# Shaping a minibinder against a bacterial NIPSNAP protein

The target is a bacterial NIPSNAP domain-containing protein.

Target sequence: MSYKLRFVQKFELGRSPEFLAIEKQFALFEEQYPEFPKGKRYLPLTGMHPSNTLIWESDFDSLDELHKAHQFLMEDNRHEELFRKQAEYMLDAYTEIYRPYDS

Starting binder sequence: MSRFNRMYRRLVRAARRHVRRDGPDRGAVKADLRAIARRAGFSEGDVDLLAQFAAMEVLMEDLIRRERQ

Here is the predicted structure of the unmutated complex.
Amino acid sequence: MSYKLRFVQKFELGRSPEFLAIEKQFALFEEQYPEFPKGKRYLPLTGMHPSNTLIWESDFDSLDELHKAHQFLMEDNRHEELFRKQAEYMLDAYTEIYRPYDS
Amino acid sequence: MSRFNRMYRRLVRAARRHVRRDGPDRGAVKADLRAIARRAGFSEGDVDLLAQFAAMEVLMEDLIRRERQ
């Protein structure tokens, strides 16, 4: 069974190079440090989200593991510092959690 | 809407009120939200999860607002 953590960020049009450059730093950070949950990143091709949206997703075996990973991300100073820098280019951000359908 | 999701949305509103009144201290916000969910009869695991996600949602919202100014 897989629980999904999804982070949705709306970035300022006209500042996408700055926003995405910092997003590449997050991705490199995840690859360098195994204690960080590794996510997959998407930009919209079609759908309800405007083009200035970045989606990050990671899957977990349990809600407990998802919770611990989220807590780790929110408590890590390195992650917080990058997010604070990136926040200058953000319009909105929110988190979604999905539970498996097949029980 | 599920009972779980209704509690989550209530906690987000409570976190916003807390931040407006007393500022964005993570520990204080989470403690306030835990108390609300606990009084509503959620398990300790659910209390901790709900409080963390609702608090962090509002704290992110607050940070983004402040950094854009």

Every structure and ranking here comes from computation, and none from a binding measurement.

## Contacts from the second and third helices

The first candidate, R26->N in the binder's second helix, ranks worse than the starting design. Arginine hydrogen bonds to the backbone of target M74 and rests against E75, whereas with asparagine the binder has no reliable predicted placement. The shorter side chain may lack the reach, so R26 stays.

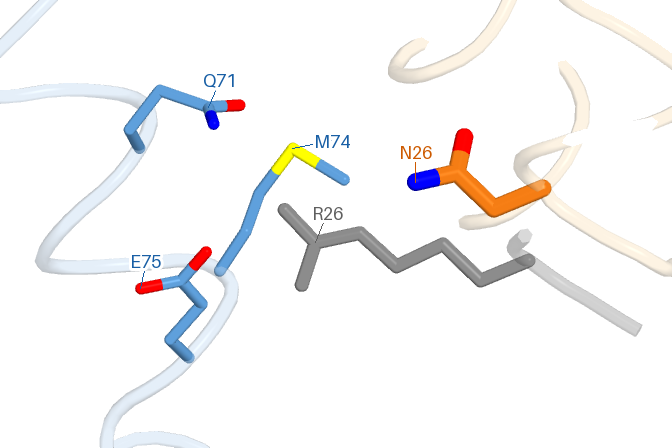
R26->N beside target Q71, M74 and E75, with the old side chain in gray, the new one in orange and target residues in blue. In every panel, a dashed line is a polar contact in that particular model; only those that persist from model to model count as bonds in the text.

E57->V, in the binder's third helix, is expected to give a weaker binder. Glutamate lies against target Y94 and hydrogen bonds to the backbone of T95. Valine's side chain cannot form that bond, which may be why the modelled complex becomes uncertain.

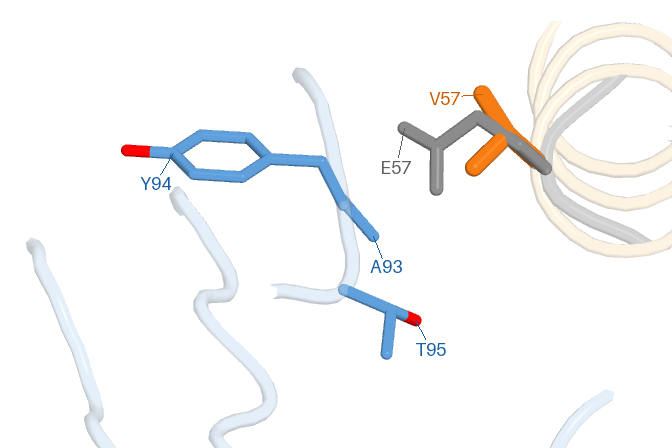
E57->V laid onto the earlier design's pose, with target A93, Y94 and T95.

On the same helix, Q52->T also ranks worse. Glutamine fits among target H67, H70 and Q71, hydrogen bonding to the histidines. Threonine is polar too, but probably too short to do the same, and the prediction settles on no clear binding arrangement.

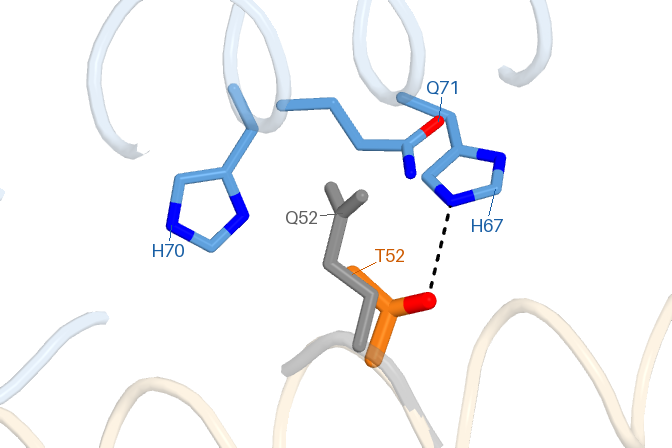
Q52->T with target H67, H70 and Q71.

Back on the second helix, K30->Y is expected to be a weaker binder. Lysine only grazes target Q71, yet tyrosine leaves the binder's placement in doubt. So faint a contact does not explain the loss.

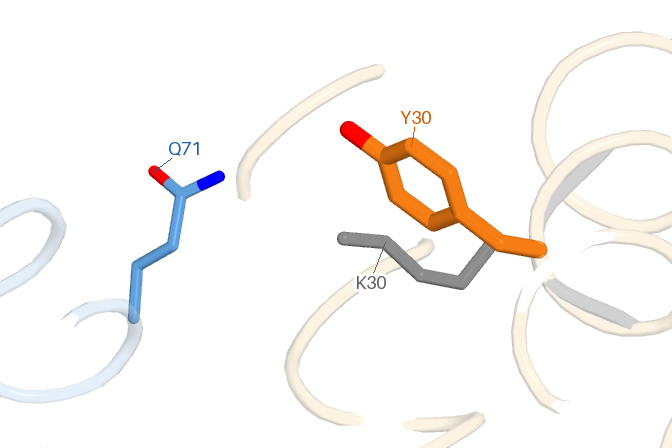
K30->Y superimposed on the earlier design's pose, near target Q71.

The third-helix replacement L49->N ranks worse, and the starting design remains the running best. Leucine nestles against target L63 and H67. Asparagine offers less nonpolar surface to cover them, a plausible reason that no convincing complex emerges.

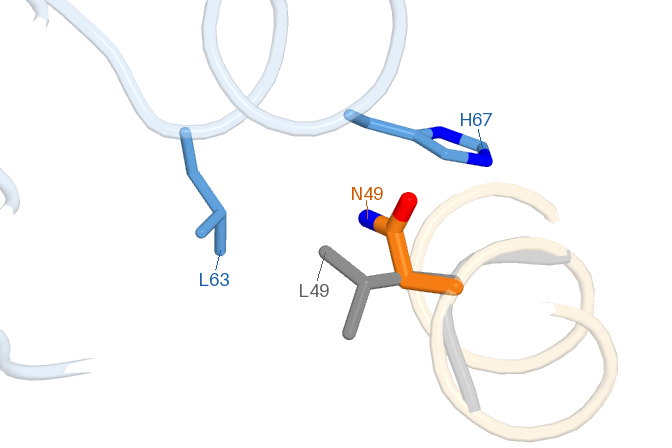
L49->N overlaid on the earlier design's pose, with target L63 and H67.

## The target's histidines and aromatic patch

With Q52->H, the design ranks far better and becomes the running best. Histidine keeps glutamine's neighbours, target H67, H70 and Q71, and still hydrogen bonds to H70, though the bonding to H67 disappears. Nearby, binder F53 trades target L5 for H67, and binder M60 picks up target Y94.

Giving up hydrogen bonds evidently need not hurt. A flat, rigid ring may fit this histidine-lined surface better than a flexible amide does, and help seat the rest of the helix.

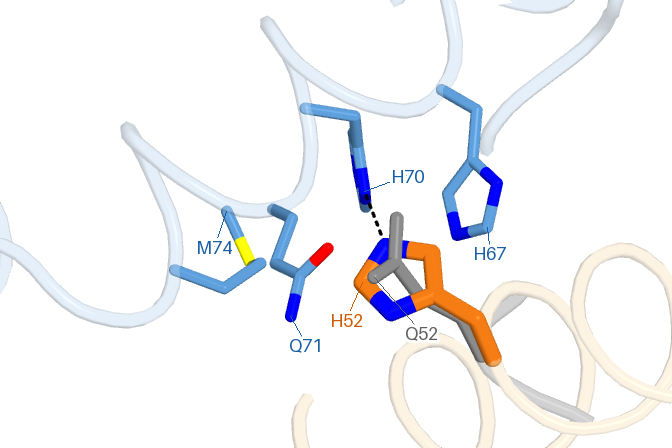
Q52->H among target H67, H70, Q71 and M74.

Two turns along the helix, M60->L is expected to be a far weaker binder than the new running best. Methionine lies across target F83, A93 and Y94. Leucine keeps F83 and A93 but meets F7 in place of Y94, and binder E57 loses a hydrogen bond to target T95. Both side chains are hydrophobic, so shape is the likely issue: unbranched methionine can bend along a surface that branched leucine may fit poorly. M60 is retained.

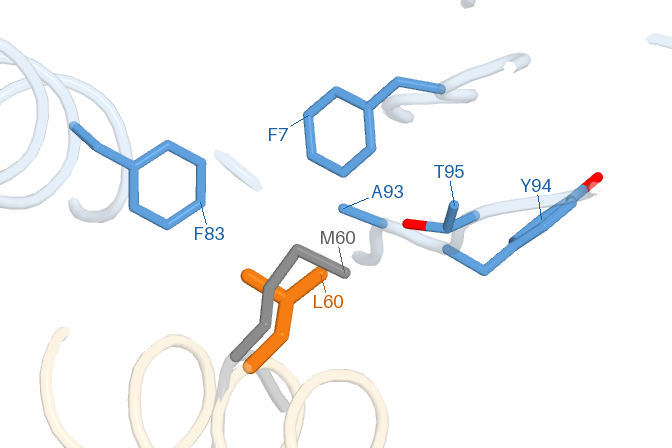
M60->L with target F7, F83, A93, Y94 and T95.

L49->H ranks better and joins H52 in the running best. Histidine preserves leucine's contacts with target L63 and H67, extends to D64, and hydrogen bonds to D64 and H67. This partly oily, partly polar site seems to suit a ring that can both cover a surface and bond to it. Elsewhere, binder F53 gains contact with target L63, binder E57 settles against target T95, and binder E67 forms a salt bridge with target R84.

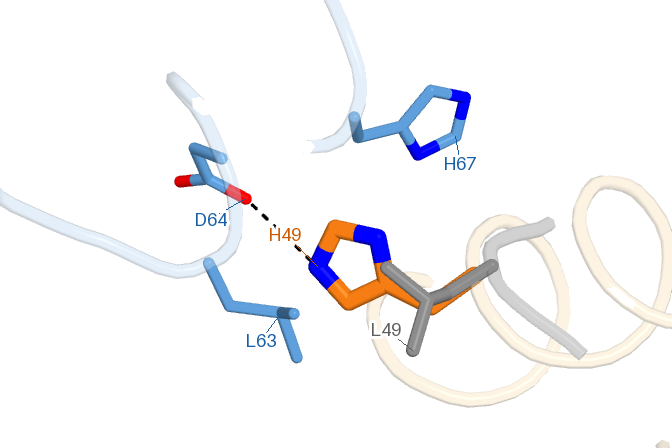
L49->H beside target L63, D64 and H67.

## The target's strand and the rim of the site

E57->Q leaves the ranking about level, so the running best keeps glutamate. E57 touches target Y94 and T95, hydrogen bonding to both the backbone and side chain of T95. Glutamine stays against Y94 and bonds to the backbones of A93 and T95. Taken with the valine result, this suggests that hydrogen bonding to the strand matters more than negative charge.

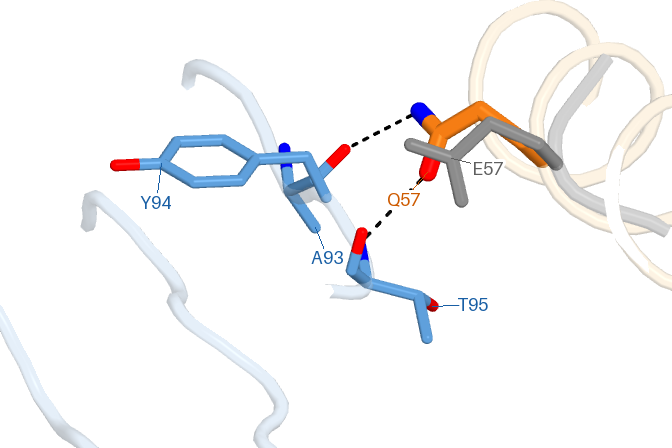
E57->Q along target A93, Y94 and T95.

Near the binder's C-terminus, E67->A is expected to make a stronger binder and is carried forward. Glutamate forms the salt bridge with target R84 and touches A87, while alanine gives up the bridge and sits against A87 and E88. Exposed salt bridges often contribute little, because water competes for both partners. Alanine also favors helices and removes a negative charge near target E88, either of which could account for the gain.

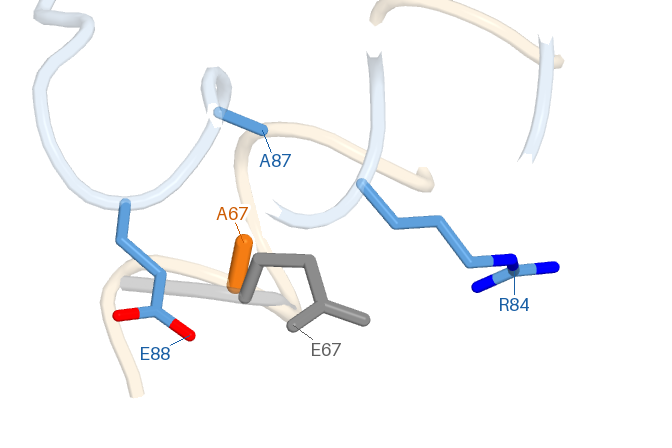
E67->A with target R84, A87 and E88.

The candidate carrying R26->K ranks about the same as this running best, and arginine stays. Its hydrogen bond to the backbone of target M74 is absent with lysine, which merely brushes E75. That bond therefore looks dispensable here. Since asparagine fares worse in the starting design, length or positive charge may be what counts.

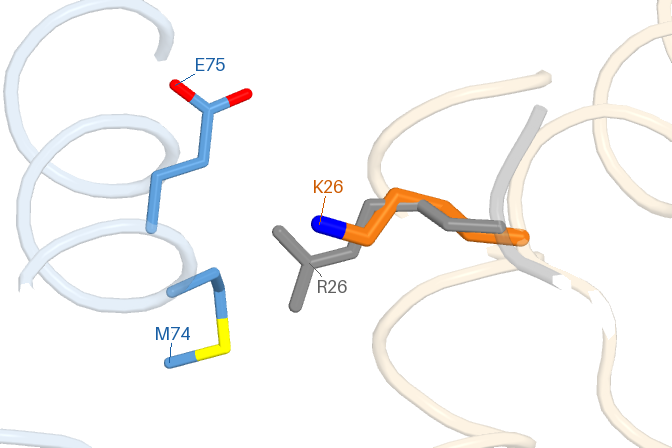
R26->K near target M74 and E75.

## Around target H67

D48->N, on the binder's third helix, ranks worse and is not kept. Aspartate and asparagine each make only glancing contact with target H67, so the contacts offer no explanation. The lost negative charge might matter to the binder's own fold or to longer-range attraction.

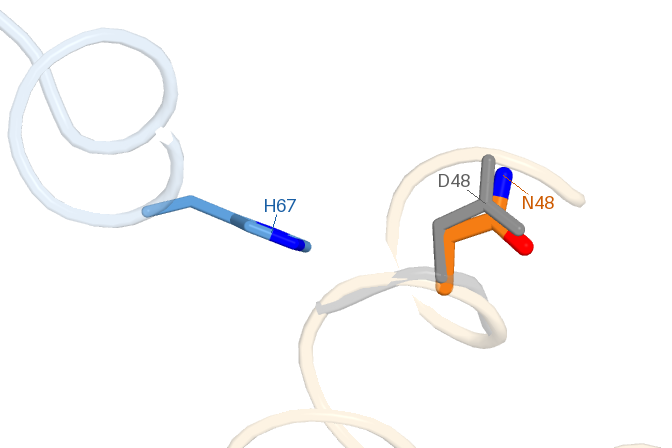
D48->N next to target H67.

A weaker binder is expected from H49->W. Tryptophan still covers target L63 and H67 and reaches I97, but it lacks histidine's hydrogen bonds to D64 and H67. Binder I64 gains contact with target D92, while binder F53 loses target L63 and binder E57 loses its hydrogen bonds to target T95. The larger ring may shift the helix enough to disturb distant contacts.

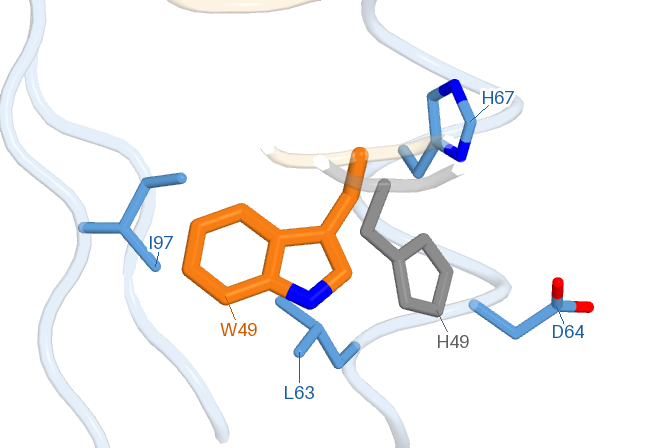
H49->W with target L63, D64, H67 and I97.

H49->L, which restores the starting residue, ranks worse than the running best. Leucine retains target L63 and H67 but neither touches D64 nor makes histidine's hydrogen bonds. Binder F53 also slips away from target L63, and binder E57 sits less closely against target T95. This mirrors the earlier comparison, now with A67 in the binder.

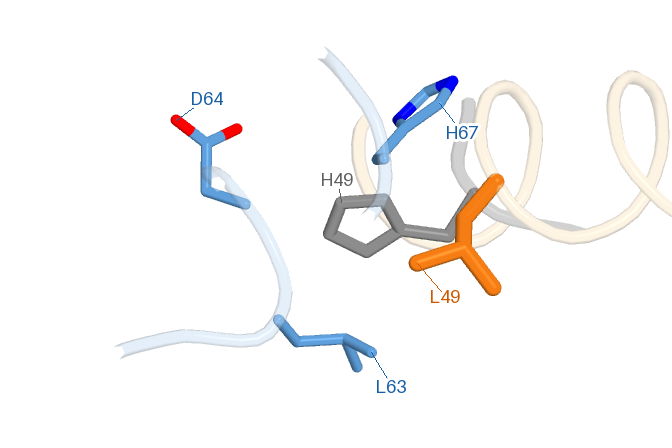
H49->L beside target L63, D64 and H67.

The replacement H49->N is likewise expected to weaken binding, so H49 remains. Asparagine touches target L63 and hydrogen bonds to H67, but loses D64 and histidine's close fit against H67. Polarity alone appears insufficient: of the residues tried here, only histidine spans target L63, D64 and H67.

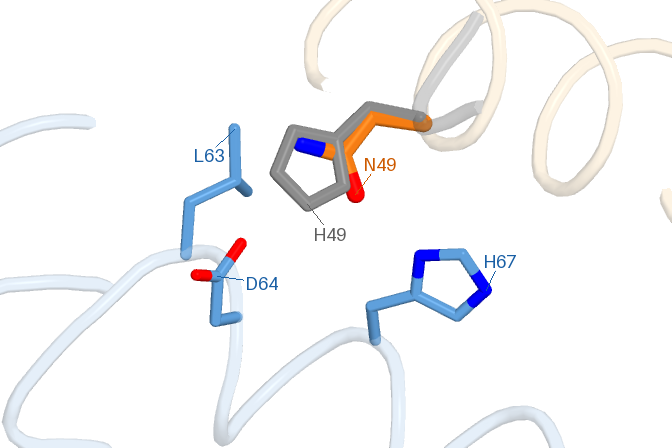
H49->N with target L63, D64 and H67.

H52->T ranks worse, leaving the running best unchanged. Threonine stays against target H67 and Q71 but loses H70, including the hydrogen bond. Binder M60 gains target F7, while binder E57 loosens against target T95. Both glutamine and histidine engage target H70 and both outrank threonine, which suggests that this reach matters.

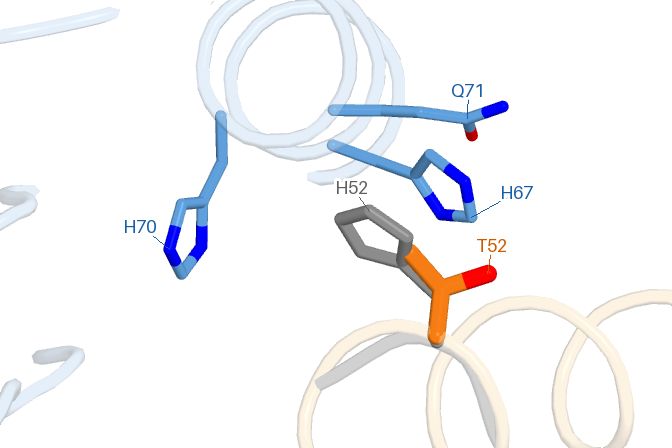
H52->T among target H67, H70 and Q71.

## The whole interface

The best design overall is L49->H + Q52->H + E67->A. It ranks far better than the start, and its interface is predicted with confidence.

Final binder sequence: MSRFNRMYRRLVRAARRHVRRDGPDRGAVKADLRAIARRAGFSEGDVDHLAHFAAMEVLMEDLIRRARQ

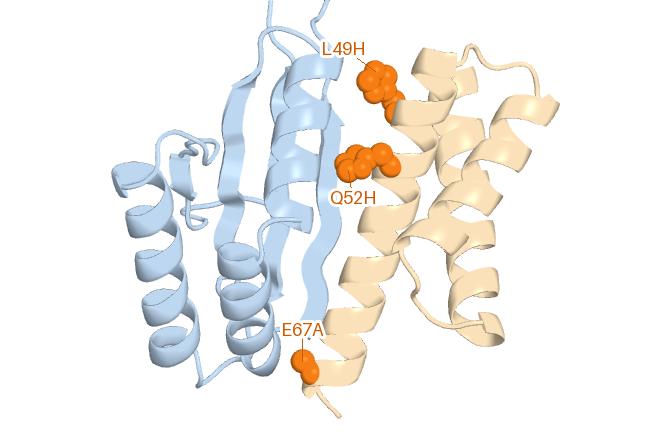
The whole final complex, with the target in pale blue, the binder in pale orange and side chains that differ from the start as orange spheres.

The predictions favor a binder whose third helix carries most of the interface. They prefer histidine at binder position 49, bonding to target D64 and H67, and at position 52, reaching target H70. Binder position 57 suits a long polar side chain, glutamate or glutamine, that can bond to the strand backbone at target T95. Position 60 favors flexible methionine against target F83, A93 and Y94. At the rim, small alanine is preferred to glutamate at binder position 67, and either arginine or lysine serves at 26.

Binder F53, M56, L63 and I64 supply further hydrophobic contact in the model, and binder R68 forms a salt bridge with target E12. None of these is varied, so their preferences remain open.

On the binder, the predictions argue against shortening the side chain at 26 or 52, placing valine at 57 and, especially, placing leucine at 60. At 49 they disfavor a side chain that is purely oily, bulkier than histidine or smaller. Tyrosine at 30 and asparagine at 48 also rank worse, so even positions that scarcely meet the target cannot be assumed free to change.